Interviewer: The target is a bacterial metallo-beta-lactamase domain-containing protein, and the binder is an 80-residue minibinder.
Target sequence: MEGHDLVIIDAGHTDTAVSTCLYVPSAGLLVGGDVVYNGIHVYLGETDLRTRRDWIETLDRIESLSPTAVVAGHKKPDNQDAPGIIAETRQYLRDFDELNRSTSTAHELYEAMLARHPDRANPGSLWEASNAVKKQP
Starting binder sequence: GAEEYEDEDGNLWYYYPDKELWAIVYKDGRIQLWLPERGYSQWLPPGTDVEKYLEENYEVLKTFFARNPPKEKRLRRIER

Predicted complex (target, then binder):
């Protein structure tokens, strides 16, 4: 069963306009690039409701591959390459959409997300995303 | 240790040579980090302790590229 099979997955728009994953079936390894974040506040400043929904669908699709290891392009040093980061990234996106609906200002959204995700690194990404989304029509 | 500069608008620019990184403190209280070698910048919440932020997050910042560079300014070194 060991081979050199590589599966290139077009991930569409995630934190940027074009993202790609690499899946190595023989190793159960997903190289997630920008599609998954590991312990870091997700950069959402270039996203909207539609692209975040599409991102969640991509996360569902790669989770269905049942990888045993997932390597994120943005990773907190010393974190494990755990497959659970797919679900963690999805929940972050859902929390952002939920809290954006229930808050009025960027500062309120920022603080609410920090309270939900206190251990993620680089909260400046969240600050930028919170300001960007509150300026959208 | 940062090297300190002031721009033509009175904003303060702090350069951290060991990180090749700028922190720009604007007169209105905004704070921006800029990593010119990576072409990357990031706004921080007002009141952020920049040195503590760098201590905790610099290794993550090094993984980002090409986003939101600051506007070009003329700088003058602040003598100590």
């Amino acid at each position: 069963m060991e081979g050199h099979d590589l599966v290139i997955i077009d991930a569409g728009h995630t934190d940027t306009a074009v993202s790609t994953c690499l899946y190595v079936p023989s190793a159960g390894l997903l190289v997630g690039g920008d599609v998954v974040y590991n312990g870091i506040h997700v950069y959402l400043g270039e996203t909207d409701l539609r692209t975040r929904r599409d991102w969640i669908e991509t996360l569902d699709r790669i989770e269905s591959l049942s990888p045993t290891a997932v390597v994120a392009g943005h990773k907190k040093p010393d974190n494990q390459d755990a497959p659970g980061i797919i679900a963690e990234t999805r929940q972050y996106l859902r929390d952002f959409d939920e809290l954006n609906r229930s808050t009025s200002t960027a500062h309120e959204l920022y603080e609410a997300m920090l309270a939900r995700h206190p251990d993620r690194a680089n909260p400046g990404s969240l600050w930028e995303a919170s300001n960007a989304v509150k300026k959208q029509p | 240790g940062a090297e300190e500069y002031e721009d033509e608008d009175g904003n303060l620019w702090y350069y951290y040579p060991d990180k090749e990184l700028w922190a720009i403190v604007y007169k209105d209280g905004r704070i921006q980090l800029w990593l010119p070698e990576r072409g990357y910048s990031q706004w921080l919440p007002p009141g952020t302790d920049v040195e503590k932020y760098l201590e905790e997050n610099y290794e993550v910042l090094k993984t980002f590229f090409a986003r939101n560079p600051p506007k070009e300014k003329r700088l003058r070194r602040i003598e100590r």
Every structure and every binding effect discussed here is computed from models, not measured. Trial 1 makes three mutations in the binder: R30Q in strand 4, L44V in strand 5 and F64E in the loop after helix 1. What happens?

Designer: Computed binding goes up by a large margin, so all three mutations are carried forward. Phe64 packs on the target's His74, while Glu64 hydrogen-bonds to it. Val44 makes a backbone hydrogen bond to the target's Trp127, where Leu44 has only slight contact with Trp127 and Gly124. Residue 30 has no steady contact before or after. An acidic side chain probably suits the polar histidine, but the three mutations arrive together, so none can take the credit.

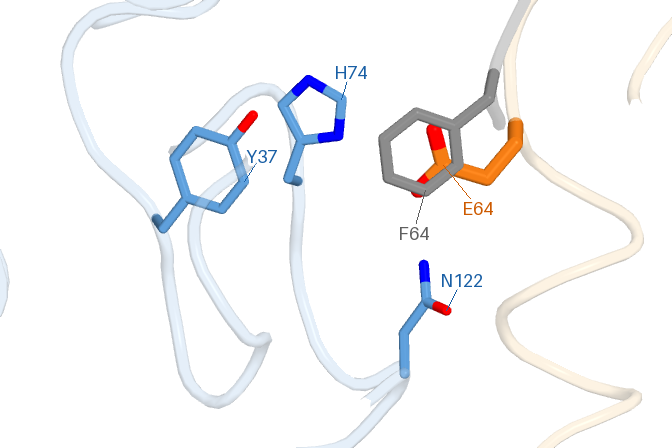
Binder mutation F64E near the target's Tyr37, His74 and Asn122, with the old side chain gray, the new one orange and the target's residues blue. These views use one predicted model apiece and draw its polar contacts as dashes; the text goes by what most predictions agree on, which may be fewer bonds.

Interviewer: Trial 2 combines Y40H and Q42V in strand 5 with P45Q in the loop that follows. How does it compare with the working design?

Designer: Predicted affinity decreases sharply, and the working design stays as it is. Gln42 hydrogen-bonds to the target's Asn122 and packs on Gly124; Pro45 packs on the target's Tyr110 and Trp127; Tyr40 lightly touches Asn122 and Ser125. With the mutations, the model no longer settles on a reliable binding arrangement. One likely factor is that valine cannot replace glutamine's side-chain hydrogen bond, though the trial doesn't separate the three changes.

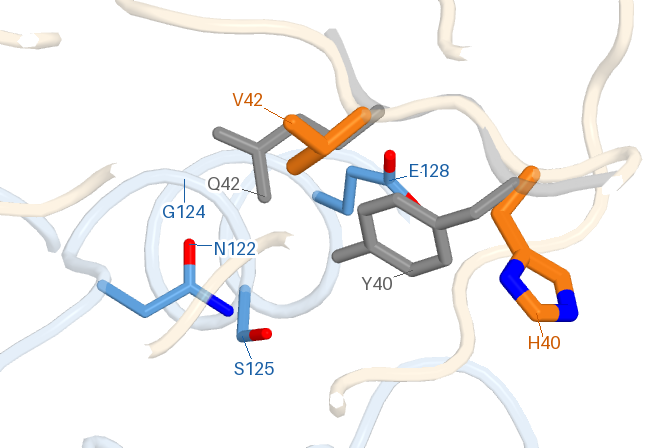
Binder mutations Q42V and Y40H near the target's Asn122, Gly124, Ser125 and Glu128.

Interviewer: Trial 3 turns to two aromatic residues, with W43F in strand 5 and F65P in the loop after helix 1. Does the smaller ring or the proline matter?

Designer: Computed binding goes up, clearly though less dramatically than in trial 1, and both mutations join the working design. Trp43 packs on the target's Glu128 and bonds to it through its backbone; Phe43 keeps only the backbone hydrogen bond. Phe65 packs on the target's His74, whereas Pro65 just grazes it. The contacts thin out, so they don't explain the gain, and the pair can't be separated.

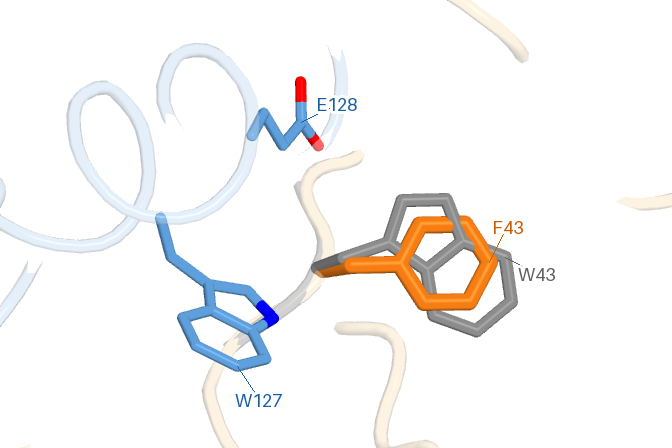
Binder mutation W43F near the target's Trp127 and Glu128.

Interviewer: Trial 4 changes charges with E20K in strand 3, D28N in a loop and Q32R in strand 4. What is the effect?

Designer: Predicted affinity stays about the same, and the working design is unchanged. None of the three positions has a steady contact with the target, either before or after. Their distance from the interface probably explains why even a reversal of charge at residue 20 makes so little difference.

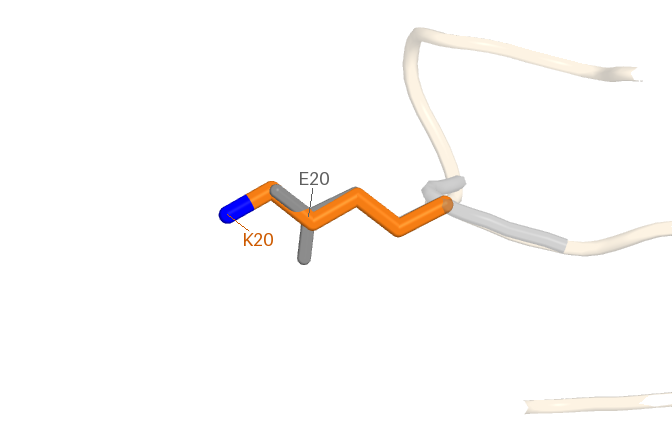
Binder mutation E20K, with no target residue close enough to be drawn.

Interviewer: Trial 5 pairs F43D in strand 5 with Y53A in helix 1. How does that fare?

Designer: Badly: computed binding goes down by a large margin, and neither mutation is kept. In the working design, Tyr53 packs on the target's Pro123, and its side chain hydrogen-bonds to the backbone of Gly124. Phe43 holds Glu128 through a backbone hydrogen bond. The variant has no dependable predicted pose. Alanine has neither tyrosine's ring nor its hydroxyl, which may contribute, but Asp43 changes at the same time.

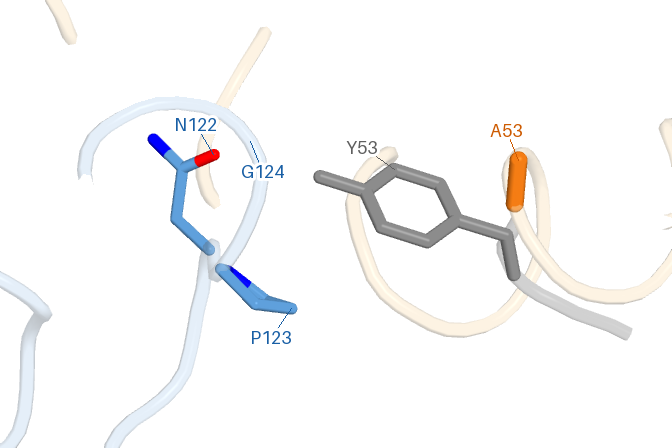
Binder mutation Y53A, laid onto the earlier design's pose, near the target's Asn122, Pro123 and Gly124.

Interviewer: Trial 6 introduces two acids, S41E in strand 5 and P45D in the next loop. What do the predictions say?

Designer: There is a large drop in predicted affinity, so the working design stands. Pro45 packs on the target's Tyr110 and Trp127, and Ser41 lightly touches Glu128. Once both are acids, the modelled complex loses its well-defined pose. A charged aspartate is probably a poor substitute for nonpolar proline against two aromatic residues, although Glu41 could also play a part.

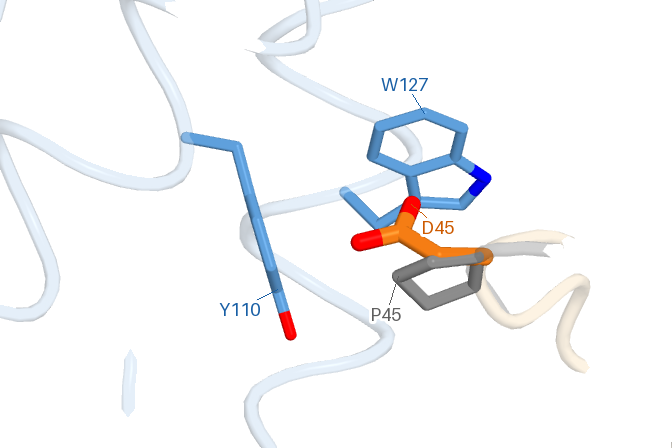
Binder mutation P45D, laid onto the earlier design's pose, near the target's Tyr110 and Trp127.

Interviewer: Trial 7 has R38K in a loop, F43W in strand 5 and E64F after helix 1. Two of these restore starting residues. Where does that lead?

Designer: Computed binding goes down, and the working design keeps Phe43 and Glu64. Trp43 regains its packing on the target's Glu128 and retains the backbone hydrogen bond. Phe64 again packs on His74 but gives up glutamate's hydrogen bond, and Val60 gains packing on Asn122. Residue 38 has no steady contact in either form. The lost polar contact at His74 may outweigh the added packing, but the trial doesn't isolate it.

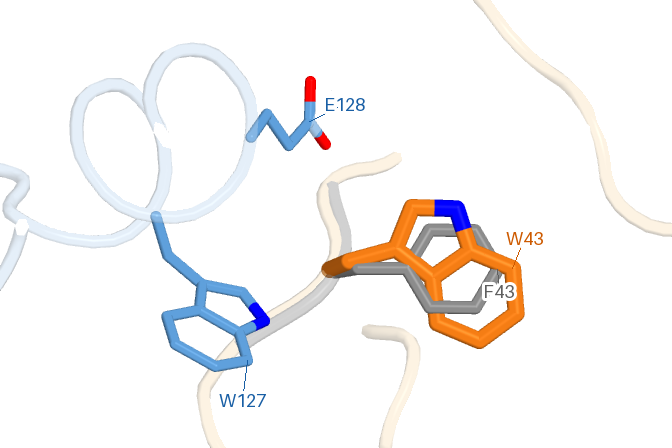
Binder mutation F43W near the target's Trp127 and Glu128.

Interviewer: Trial 8 places a flexible side chain in strand 5 with F43M and an aromatic one in the loop after helix 1 with R67Y. What changes?

Designer: Predicted affinity decreases by a wide margin, and both mutations are dropped. Met43 still makes the backbone hydrogen bond to the target's Glu128. Arg67, however, packs on the target's Tyr43 and forms a salt bridge with Glu128, and Tyr67 makes no steady contact at all. Losing that charge pairing is a plausible reason, with some uncertainty over what Met43 adds.

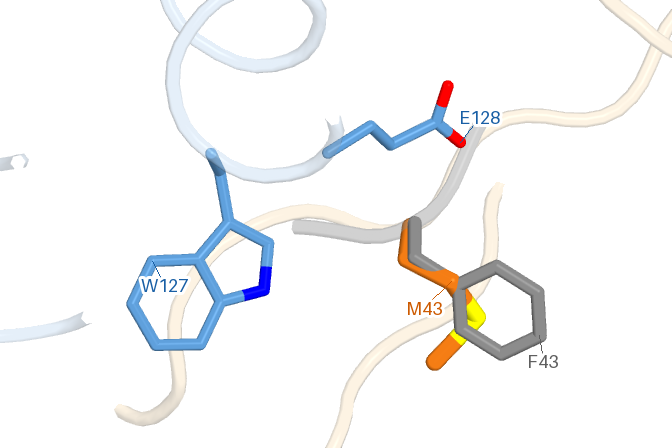
Binder mutation F43M near the target's Trp127 and Glu128.

Interviewer: Trial 9 joins V44I in strand 5, Y53K in helix 1 and P65Y in the loop beyond. What is the result?

Designer: Computed binding goes down steeply, leaving the working design in place. Val44 provides a backbone hydrogen bond to the target's Trp127, Tyr53 contacts Pro123 and Gly124, and Pro65 brushes His74. The model finds no trustworthy pose for the variant. Lysine lacks the aromatic ring that tyrosine sets against Pro123, which may hurt, but three simultaneous changes leave the cause open.

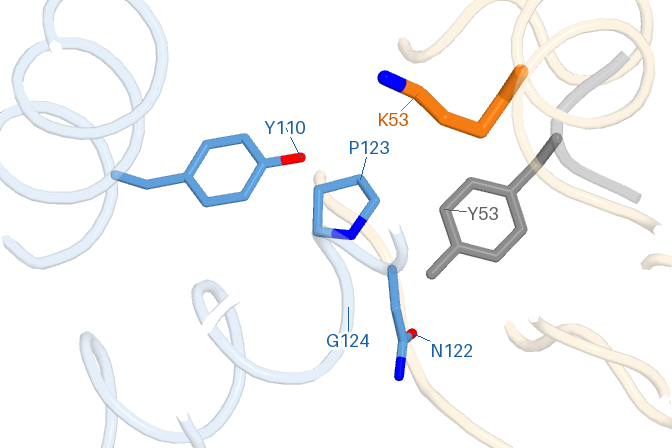
Binder mutation Y53K near the target's Tyr110, Asn122, Pro123 and Gly124.

Interviewer: Trial 10 makes Q42L in strand 5, plus P65A and R67I in the loop after helix 1. Does more nonpolar character help?

Designer: No, predicted affinity decreases greatly, and the working design remains. Leu42 packs on the target's Gly124 and Glu128 but loses the hydrogen bond to Asn122. Ile67 has neither the packing on Tyr43 nor the salt bridge with Glu128, and Ala65 loses its predecessor's light touch on His74. Nonpolar side chains likely can't replace the polar contacts made by Gln42 and Arg67, though their separate shares are unknown.

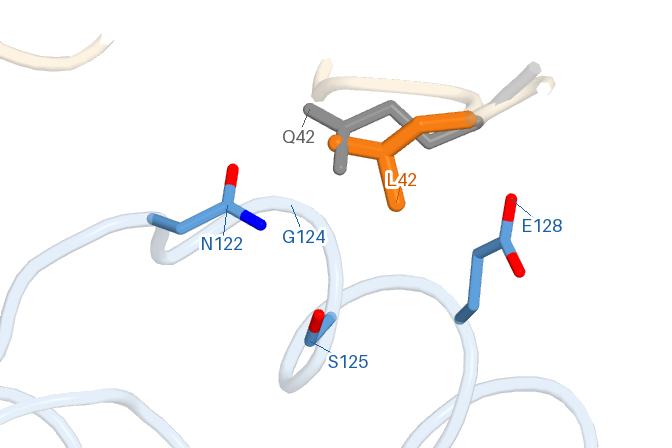
Binder mutation Q42L near the target's Asn122, Gly124, Ser125 and Glu128.

Interviewer: Trial 11 changes two loop positions, with P46A after strand 5 and E64F after helix 1. How does it turn out?

Designer: Computed binding goes down by a large amount, and the working design holds. Pro46 packs on the target's Trp127, a contact that Ala46 doesn't keep. Phe64 exchanges the hydrogen bond to His74 for packing, while Val60 picks up packing on Asn122. Alanine's smaller side chain may leave Trp127 poorly covered, but E64F is also present and clouds the comparison.

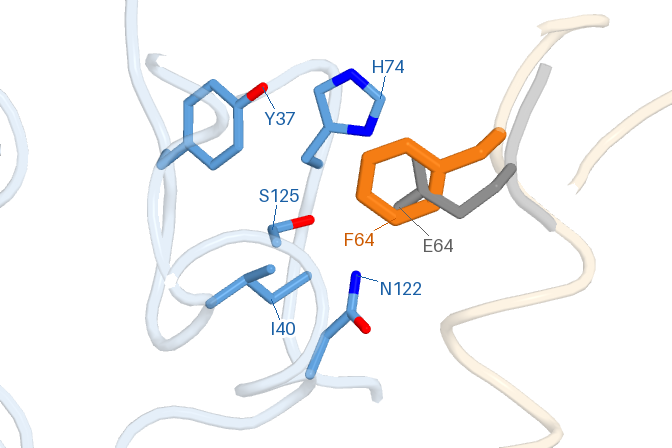
Binder mutation E64F near the target's Tyr37, Ile40, His74, Asn122 and Ser125.

Interviewer: Trial 12 stays within strand 5, combining Q42E and V44M. Do they improve on the working design?

Designer: They don't; predicted affinity falls far below that of the working design, which is retained. Glu42 gains hydrogen bonds to the target's Ser125 and packing on Glu128, but it loses the bond to Asn122. Met44 packs on Gly124 and gives up the backbone hydrogen bond to Trp127, while Gln30 gains a bond to Trp127. Glu42 also sits close to Glu128, so repulsion between like charges is a reasonable suspect, alongside the change at residue 44.

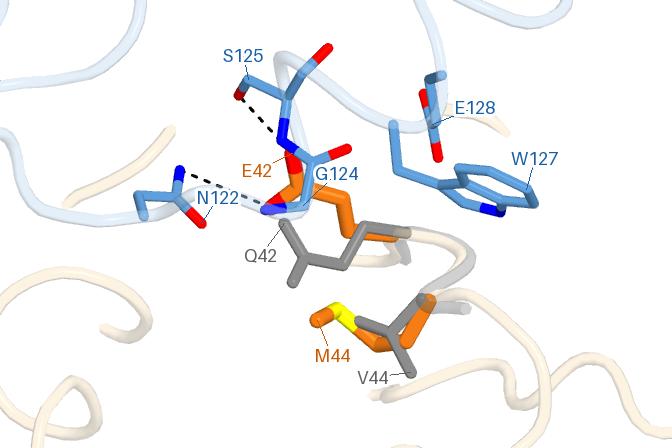
Binder mutations Q42E and V44M near the target's Asn122, Gly124, Ser125, Trp127 and Glu128.

Interviewer: Trial 13 tests F43W in strand 5 again, this time with L61F in helix 1. What does this pairing do?

Designer: Computed binding goes down, so the working design keeps Phe43 and Leu61. Trp43 adds packing on the target's Glu128 to its backbone hydrogen bond. Phe61 touches Asn122 as lightly as Leu61 does, and Val60 gains packing on that same residue. On paper the contacts look slightly richer, so they don't account for the decline.

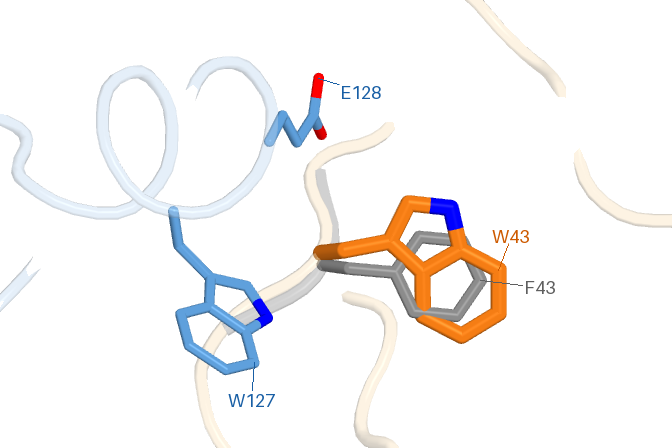
Binder mutation F43W near the target's Trp127 and Glu128.

Interviewer: Trial 14 combines L61M in helix 1 with E64K, a reversal of charge in the following loop. What follows?

Designer: Predicted affinity decreases, and neither mutation is adopted. Lys64 forms a salt bridge with the target's Asp15 and packs on Tyr43, but Arg67 loses both its packing on Tyr43 and its salt bridge with Glu128. Thr63 now bonds to His74 in place of Glu64, Tyr40 and Asn57 gain contacts with Asn122, and Met61 still touches that residue only lightly. One charge pair seems to be traded for another, which may explain why the new one brings no benefit.

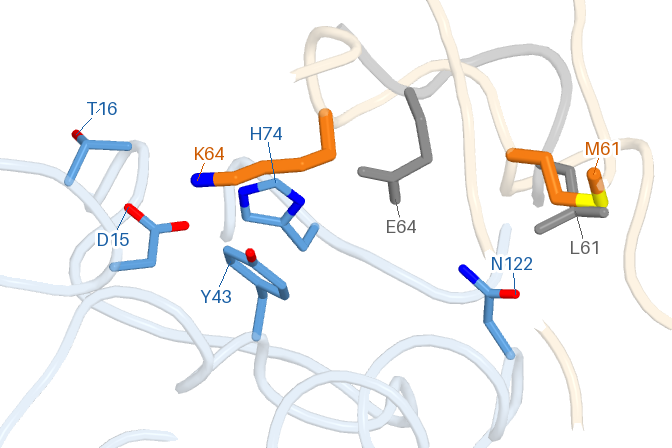
Binder mutations E64K and L61M near the target's Asp15, Thr16, Tyr43, His74 and Asn122.

Interviewer: Trial 15 makes F43L in strand 5, Y53F in helix 1 and E64F in the loop after it. How much does that matter?

Designer: A great deal: computed binding goes down sharply, and the working design is unchanged. Leu43 keeps the backbone hydrogen bond to the target's Glu128. Phe53 still packs on Pro123 but loses the side-chain bond to Gly124's backbone, and Phe64 packs on His74 without bonding to it. The loss of two polar contacts may be responsible, though Leu43 can't be ruled out.

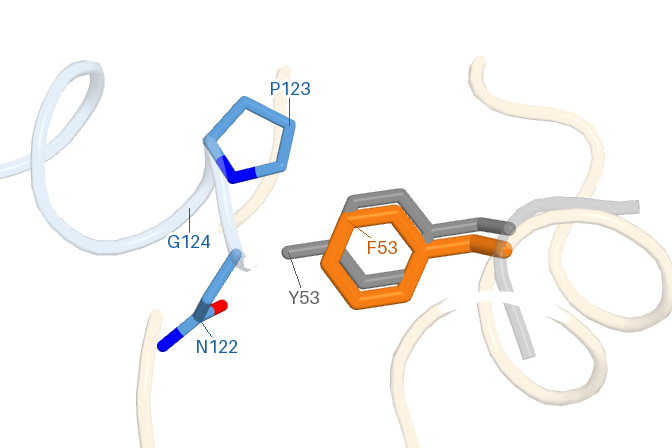
Binder mutation Y53F near the target's Asn122, Pro123 and Gly124.

Interviewer: Trial 16 brings in S41K in strand 5, with P65M and R67M after helix 1. What is the verdict?

Designer: Predicted affinity decreases by a large margin, and the mutations are set aside. Lys41 touches the target's Glu128 as lightly as Ser41 does. Met65 loses the slight contact with His74, and Met67 loses both the packing on Tyr43 and the salt bridge with Glu128. Uncharged methionine cannot form that salt bridge, a likely contributor within this combination.

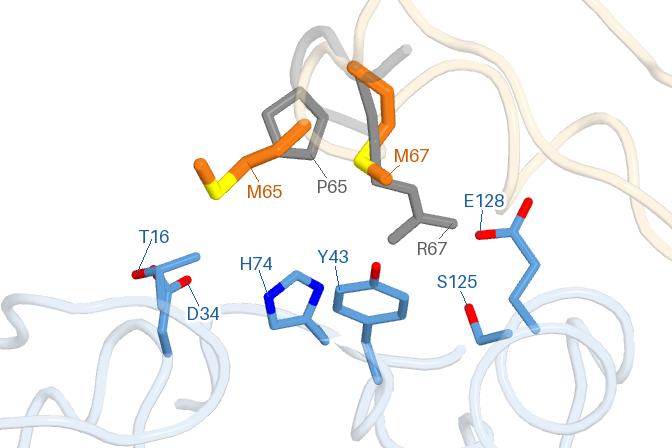
Binder mutations R67M and P65M near the target's Thr16, Asp34, Tyr43, His74, Ser125 and Glu128.

Interviewer: With the trials finished, which design is the overall best?

Designer: It is the working design from trial 3, which carries R30Q, W43F, L44V, F64E and F65P. Its computed binding is far above that of the start, and its predicted interface is confident.
Final binder sequence: GAEEYEDEDGNLWYYYPDKELWAIVYKDGQIQLWLPERGYSQFVPPGTDVEKYLEENYEVLKTEPARNPPKEKRLRRIER

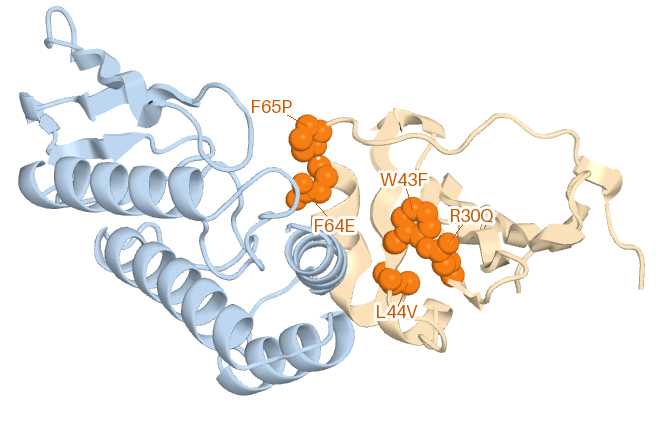
The whole final complex, with the target pale blue, the binder pale orange and the side chains that differ from the start shown as orange spheres.

Interviewer: What does this target want from a binder?

Designer: The predictions favor a polar, uncharged residue at 42: glutamine reaches the target's Asn122, while valine, leucine and glutamate all appear in much weaker combinations. At 43 they favor phenylalanine; tryptophan accompanies a decline twice, and leucine, methionine and aspartate accompany larger ones. Valine looks best at 44, with its backbone bonded to Trp127. Prolines at 45 and 46 offer compact, nonpolar contact with Tyr110 and Trp127.

In helix 1, Tyr53 supplies both a ring for Pro123 and a hydrogen bond to Gly124's backbone; alanine, lysine and phenylalanine each lack at least one of these. Beyond the helix, Glu64 suits His74, and Arg67 pairs with Glu128. Pro65 is also favored, though its light contact doesn't show why.

What to avoid is extra negative charge near Glu128, uncharged replacements for Arg67, and polar or smaller substitutes for the two prolines. More packing alone is no reliable guide, as residue 43 shows. Nearly all these mutations were tried in combination, so each lesson is a predicted preference, not an isolated effect.